A tryptophan on a beta strand was the most distinctive residue of this site, offering a broad ring for packing and an NH for hydrogen bonding. It belonged to a ribonuclease H family protein from Enterococcus faecium, and the binder was a nanobody.

Target sequence, possibly a single domain: MIVWLCTDASFREKSHVCGIGCQVLVGGKQYQWSTYEKDVYTSQQAETLALYYGIKRVMNEFGAKDTVLVIKSDNNSLVWRINELIDDVDLPLTNLEQRIILMMRKFKMCGLAWHARENNRCADNLARQGIQKYFKDQNKKRA

Starting nanobody, numbered sequentially: EVQLVESGGGLVQAGGSLRLSCVASGITIKDDAMAWYRQPPGNERDWVATIARDEANYADSVKGRFTVSRDNAKNTLYLQMNSLEPEDTATYYCWDFRYRIWGQGTLVTVSS

In silico complex, binder last:
């Protein structure tokens, strides 16, 4: 099967949190996931987390063995970094980056490329919804 | 040698059509995700369309006007461009997701 994945993150520096958005298209059907993650300190970390969650969710929902996974991100730095790590097994990488690379290699074919932010609106909106979920959960704790 | 070579670009009047080709050598593309990108004069490269197996996705600006396809026997990727607009003027590049390589590009100029 073919799975089309778009990911995005919404980083809140002061709160050390990111919202994560994942849009998936499979066989003419759309799947959308939105969440948040705490203890996030950079925009790059946030985007890397979004990629990780997106790939992991696709693997869990659809499997990897017979799946062609096509990933788009509007973050050029992330795309360049991950593609560099795939090409050079000797480069030092973080534990999160290693998990991403190991998952990507389990697919029949997995590719990551850049696209303009205008083509990533759904994932962006889902990432913003993740932030809204975080603040709603914080308000419940105060109440 | 691993190479992608685009062709089929040229000058066309608005409303016209062109078919671009991307011939791969040194690799077999049938199982690869492949994409078309374009670079308008003075601007950055921008995504146009991606094909994987028999499915394709398109940028909103080209949906309904452009069609990506491939001929596995010829190891060739195609972009059929209809209802061309001056804003479609760009150098068009093909991209292979597995090998992460670009072609040299082919120039499309759409006159009003």

All structures and outcomes here were computed, and nothing was measured in a lab. Each variant edited the nanobody and was compared with the incumbent, the best design up to that point.

## Variant 1

The edits were T28D, R53E and Y99N. Binder Thr28 and Tyr99 had no steady contacts, while Arg53 in CDR2 touched target Ile2 and lay near the like-charged Lys108.

Predicted affinity was far higher, and all three edits were kept. Glu53 packed against target Ile2 and Val68 and formed a salt bridge with Lys108. Turning repulsion into attraction was the likeliest cause, since the other edited positions still made no steady contact.

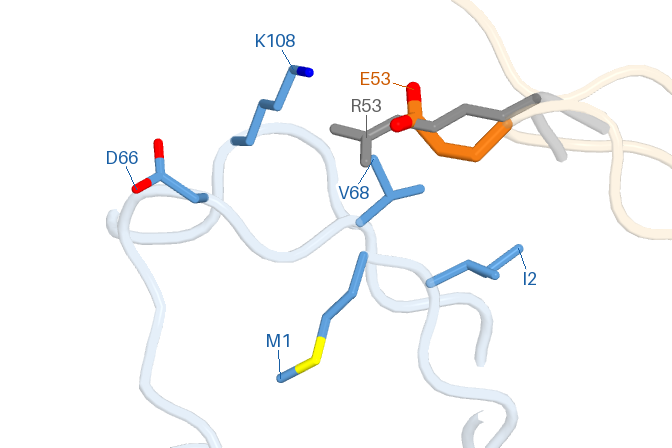
R53E near target Ile2, Val68 and Lys108, with the old side chain gray, the new one orange and target residues blue. The close-ups each come from a single predicted structure, whose polar contacts are dashed; only those that persist from model to model count as bonds in the text.

## Variant 2

Next came A33P, E53D, A56V and R98G. Binder Ala33 and Arg98 rested on target Met109, Ala56 grazed Trp4, and Glu53 paired with Lys108.

This variant was predicted to bind much worse. Pro33 added target Val70, but Asp53 lost the salt bridge, Gly98 only brushed Met109, and Val56 had no steady contact. Aspartate may have been too short to reach the lysine.

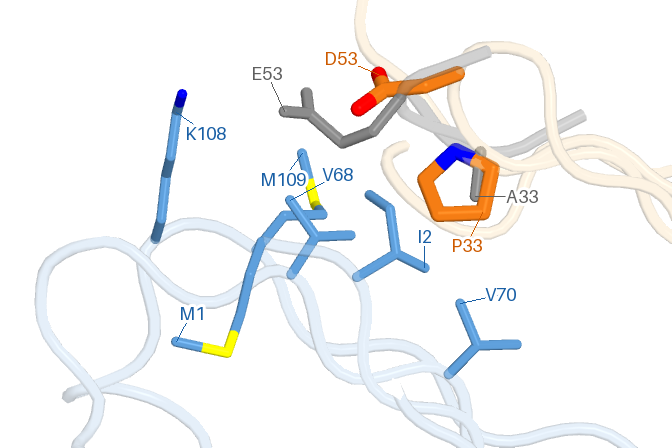
A33P and E53D near target Ile2, Val70, Lys108 and Met109.

## Variant 3

D31N and A56V changed binder residues that only skimmed target Met109 and Trp4, respectively.

Predicted affinity fell sharply. Neither new residue held a steady contact, and binder Asp60 lost its backbone hydrogen bond to target Asn119. These small changes hardly explained the drop, though A56V, shared with variant 2, may have strained CDR2.

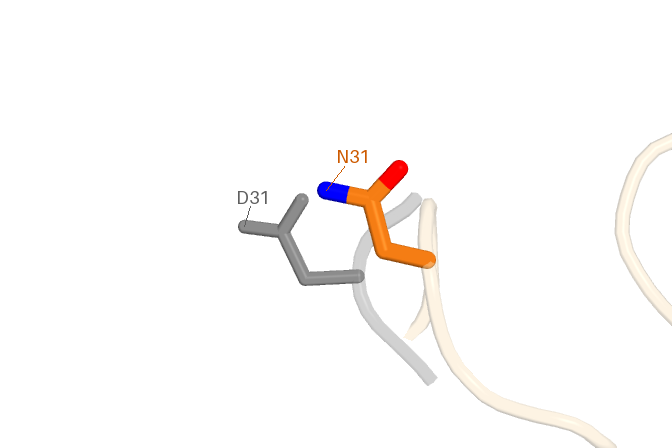
D31N, with no target residue close enough to be drawn.

## Variant 4

This variant combined T50P, N57Y, F97L and R100Y. Binder Thr50 and Asn57 touched target Trp4, and Thr50 hydrogen-bonded to Lys72. In CDR3, Phe97 spanned target residues including Val70, Met109 and Gly111, while Arg100 touched Asn83 and formed a salt bridge with Asp87.

It was predicted to bind far worse, with no reliable placement on the target. Proline, lacking a backbone NH, may have disrupted the binder strand at position 50.

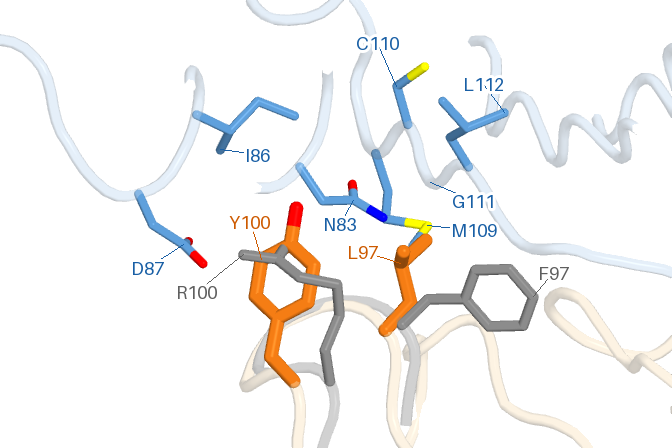
F97L and R100Y, overlaid on the incumbent's pose, near target Asn83, Asp87, Met109 and Gly111.

## Variant 5

A33I, N57Q, F97I and R100L replaced the binder's alanine on target Met109, asparagine on Trp4, phenylalanine over Gly111 and its surroundings, and arginine paired with Asp87.

Predicted affinity was higher, making this the incumbent. Ile33 covered target Val68, Val70, Met109 and Cys110, while Ile97 touched only Gly111. Gln57 kept Trp4 and hydrogen-bonded to Lys72, and Leu100 lay against Asn83 and Asp87 without a salt bridge. Ile33 plausibly took over hydrophobic surface from Phe97, but no edit was isolated.

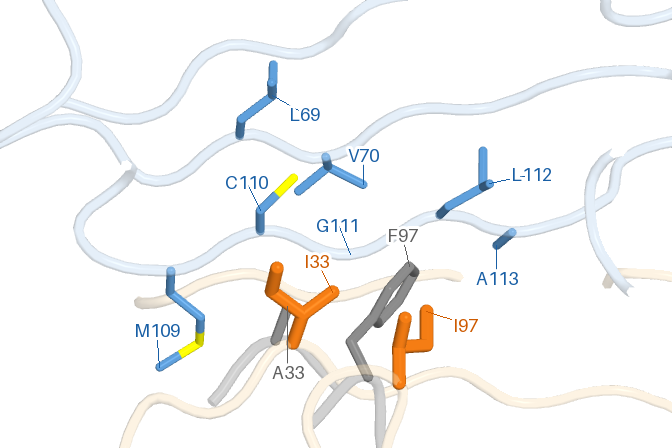
F97I and A33I near target Val70, Met109, Cys110 and Gly111.

## Variant 6

T50I altered a binder residue lying against target Trp4, and N99Y restored the original tyrosine at a position without steady contacts.

The pair was predicted to bind better and was carried forward. Ile50 packed on target Trp4, Val70 and Lys72, whereas Tyr99 stayed uninvolved. Isoleucine kept threonine's branched shape while replacing the hydroxyl with hydrocarbon, which probably suited this largely nonpolar patch.

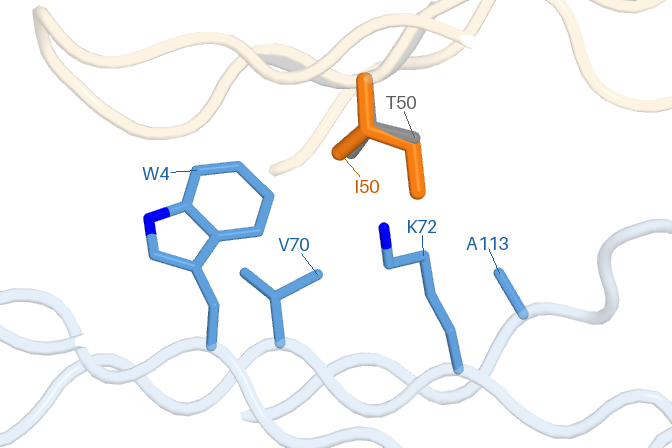
T50I near target Trp4, Val70, Lys72 and Ala113.

## Variant 7

The edits were D32N, I33T, E55K and I97L. Binder Asp32 grazed target Met109, Ile33 covered the Val68 and Val70 patch, and Ile97 touched Gly111. Glu55 lay against target Ile2 and hydrogen-bonded to Trp4.

Predicted affinity was much lower, and no dependable complex emerged. Threonine would have brought polarity to a hydrophobic patch, and lysine could not have accepted a hydrogen bond from the tryptophan.

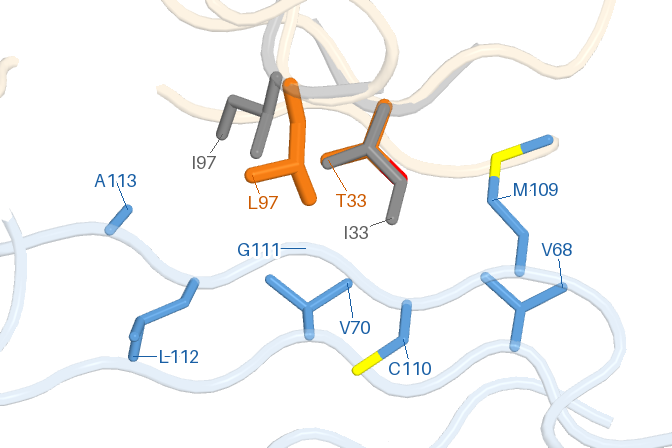
I33T and I97L, overlaid on the incumbent's pose, near target Val70, Met109 and Gly111.

## Variant 8

D32F, I33L, I50Y and L100M came together. Binder Asp32 and Ile33 bordered target Met109, Ile50 sat on Trp4, Val70 and Lys72, and Leu100 met Asn83 and Asp87.

The variant was predicted to bind far worse, and its position was uncertain. Added rings and altered branching may have spoiled a close fit.

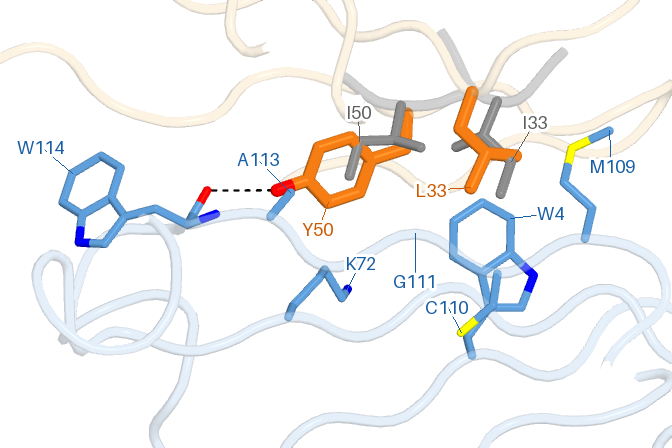
I33L and I50Y near target Trp4, Lys72, Met109 and Trp114.

## Variant 9

D32W, I33F and Q57I replaced the binder's light touch on target Met109, its packing around Val70, and its hydrogen bond to Lys72.

Predicted affinity dropped steeply, with no trustworthy arrangement to inspect. Adjacent rings might have crowded CDR1, and isoleucine could not have hydrogen-bonded to the lysine.

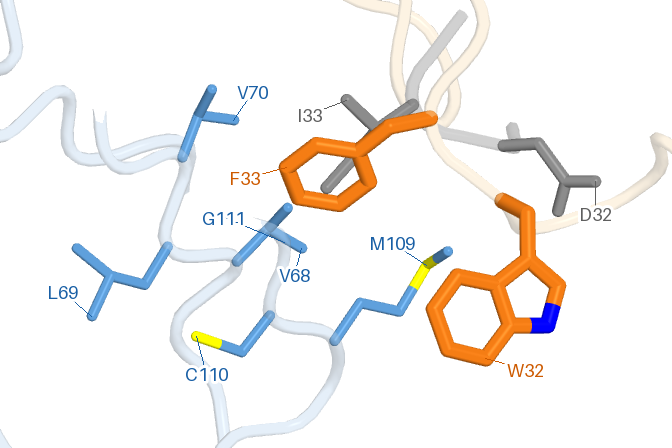
I33F and D32W near target Val68, Val70 and Met109.

## Variant 10

This set was I33F, I50F, W95V and L100W. Both binder isoleucines touched target Val70, Trp95 rested on Ala113, and Leu100 met Asn83 and Asp87.

It was predicted to bind much worse. Phe33 shifted toward target Trp4 and Ala113, abandoning Val68, Met109 and Cys110, and Phe50 left Val70 for Ala113 and His115. Val95 had no steady contact, Trp100 reached target Val79 and Trp80, and binder Asp46 approached the like-charged target Glu118. The rings seemed to rearrange the interface unfavorably.

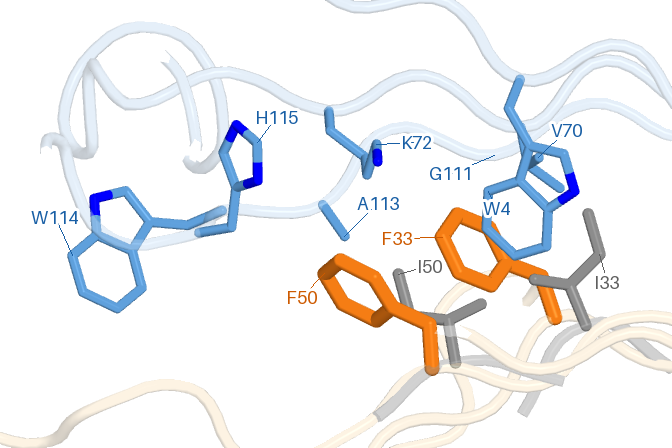
I33F and I50F near target Trp4, Val70, Ala113 and His115.

## Variant 11

Here the edits were I33L, A56L, R98Y and L100Y. Binder Ile33 and Arg98 shared target Met109, Ala56 brushed Trp4, and Leu100 lay beside Asn83 and Asp87.

Far lower affinity was predicted, and the binder could not be placed confidently. The cause was unresolved, although enlarging position 56 again accompanied a loss.

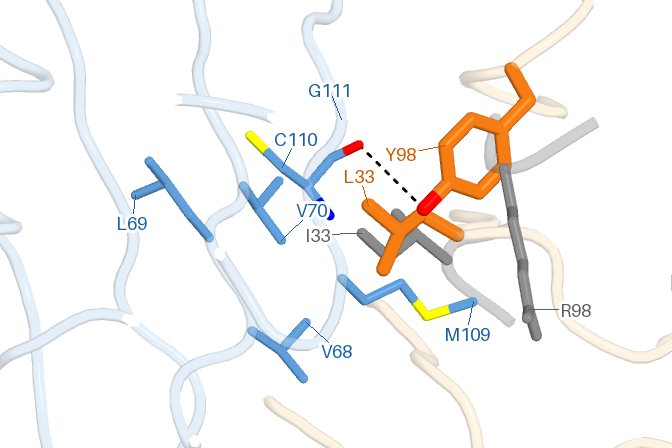
I33L and R98Y near target Val68, Val70 and Met109.

## Variant 12

I50F and R98Y put rings where the binder had touched target Trp4, Val70 and Lys72, and Met109, respectively.

This pair was predicted to bind much worse and gave no settled pose. Each edit had appeared in an earlier losing variant, so either ring might have been too bulky.

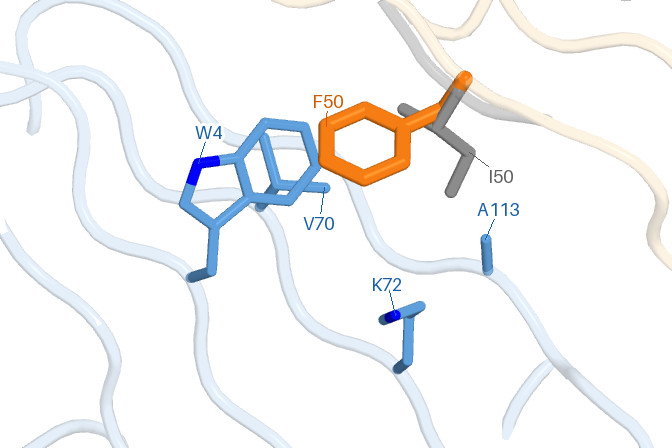
I50F, overlaid on the incumbent's pose, near target Trp4, Val70, Lys72 and Ala113.

## Variant 13

D32I and I50Y changed the binder aspartate skimming target Met109 and the isoleucine against Trp4, Val70 and Lys72.

Predicted affinity was far lower. Ile32 still only grazed Met109. Tyr50 gained target Ala113 and a hydrogen bond to the Trp114 backbone but lost Val70, while binder Trp47 and Asp60 let go of target Asn119, and binder Trp95 of Ala113. The new bond apparently did not repay the disturbance to neighboring contacts.

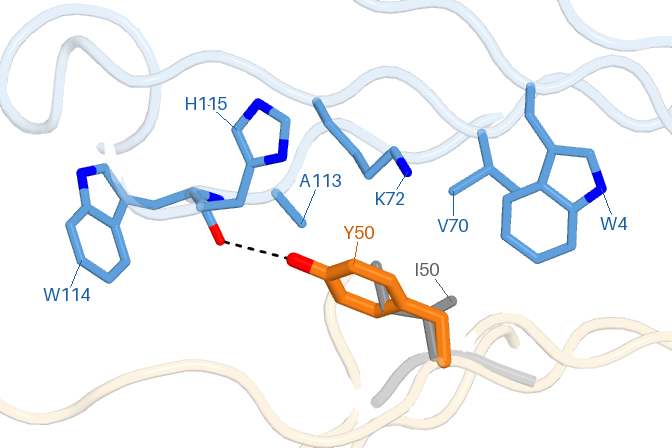
I50Y near target Trp4, Val70, Lys72 and Trp114.

## Variant 14

I33L, E55Y and W95F altered the binder's packing around target Val70, its hydrogen bond to Trp4, and its contact with Ala113.

The result was predicted to bind far worse, without a credible binding geometry. Every variant with Leu33 had now lost, suggesting that shape mattered beyond hydrophobicity, though other edits always accompanied it.

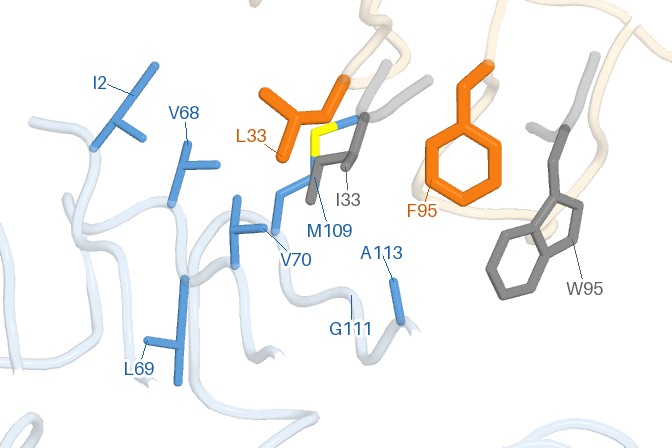
I33L and W95F near target Val68, Val70, Met109 and Ala113.

## Variant 15

The edits were E53M, Q57W and A59N. Binder Glu53 paired with target Lys108, Gln57 touched Trp4 and hydrogen-bonded to Lys72, and Ala59 grazed Asn119.

Predicted affinity was much lower, and the pose was unreliable. Removing the polar partners of both target lysines was a plausible reason.

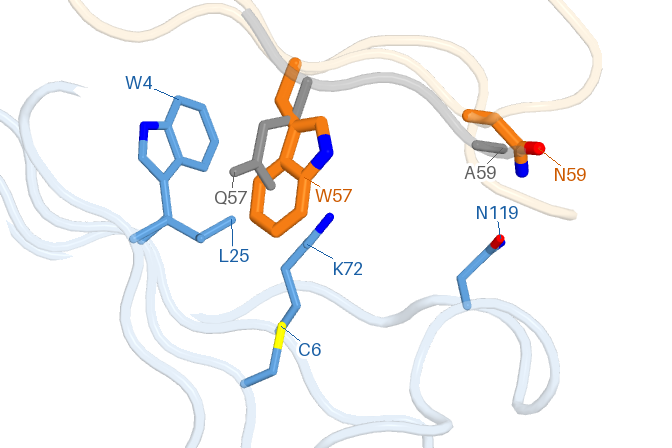
Q57W and A59N near target Trp4, Lys72 and Asn119.

## What the predictions favored

Variant 6 was the best overall, carrying T28D, A33I, T50I, R53E, N57Q, F97I and R100L. It had a confidently modelled interface and was predicted to bind far better than the start.

Final sequence: EVQLVESGGGLVQAGGSLRLSCVASGIDIKDDIMAWYRQPPGNERDWVAIIAEDEAQYADSVKGRFTVSRDNAKNTLYLQMNSLEPEDTATYYCWDIRYLIWGQGTLVTVSS

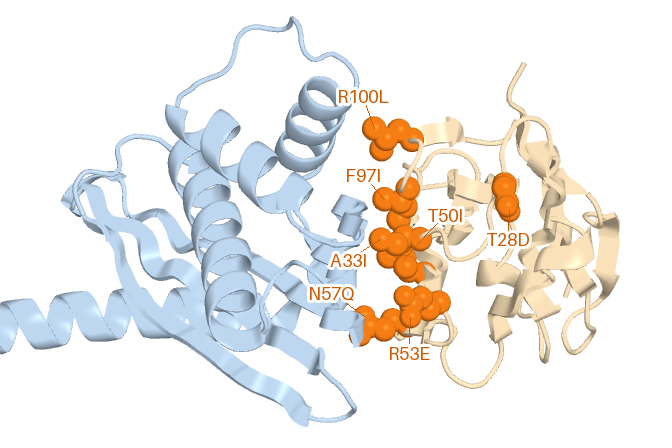
The final complex, with the target pale blue, the binder pale orange and side chains differing from the start as orange spheres.

The predictions favored covering the target's hydrophobic strands with branched aliphatic side chains: binder Ile33 on Val68, Val70 and Met109, Ile50 on Trp4 and Val70, and Ile97 over Gly111. Polar partners surrounded this core, with binder Glu53 reaching target Lys108, Glu55 bonding to Trp4, and Gln57 to Lys72. Binder Leu100 sufficed beside target Asp87. The unedited binder framework contributed Tyr37 and Trp102 against target Trp114, and Trp47 and Asp60 against Asn119.

The predictions disfavored rings at binder positions 33 and 50, leucine at 33, larger residues at 56, and anything tried at 53 other than glutamate. Because edits always came in groups, these preferences remained inferences.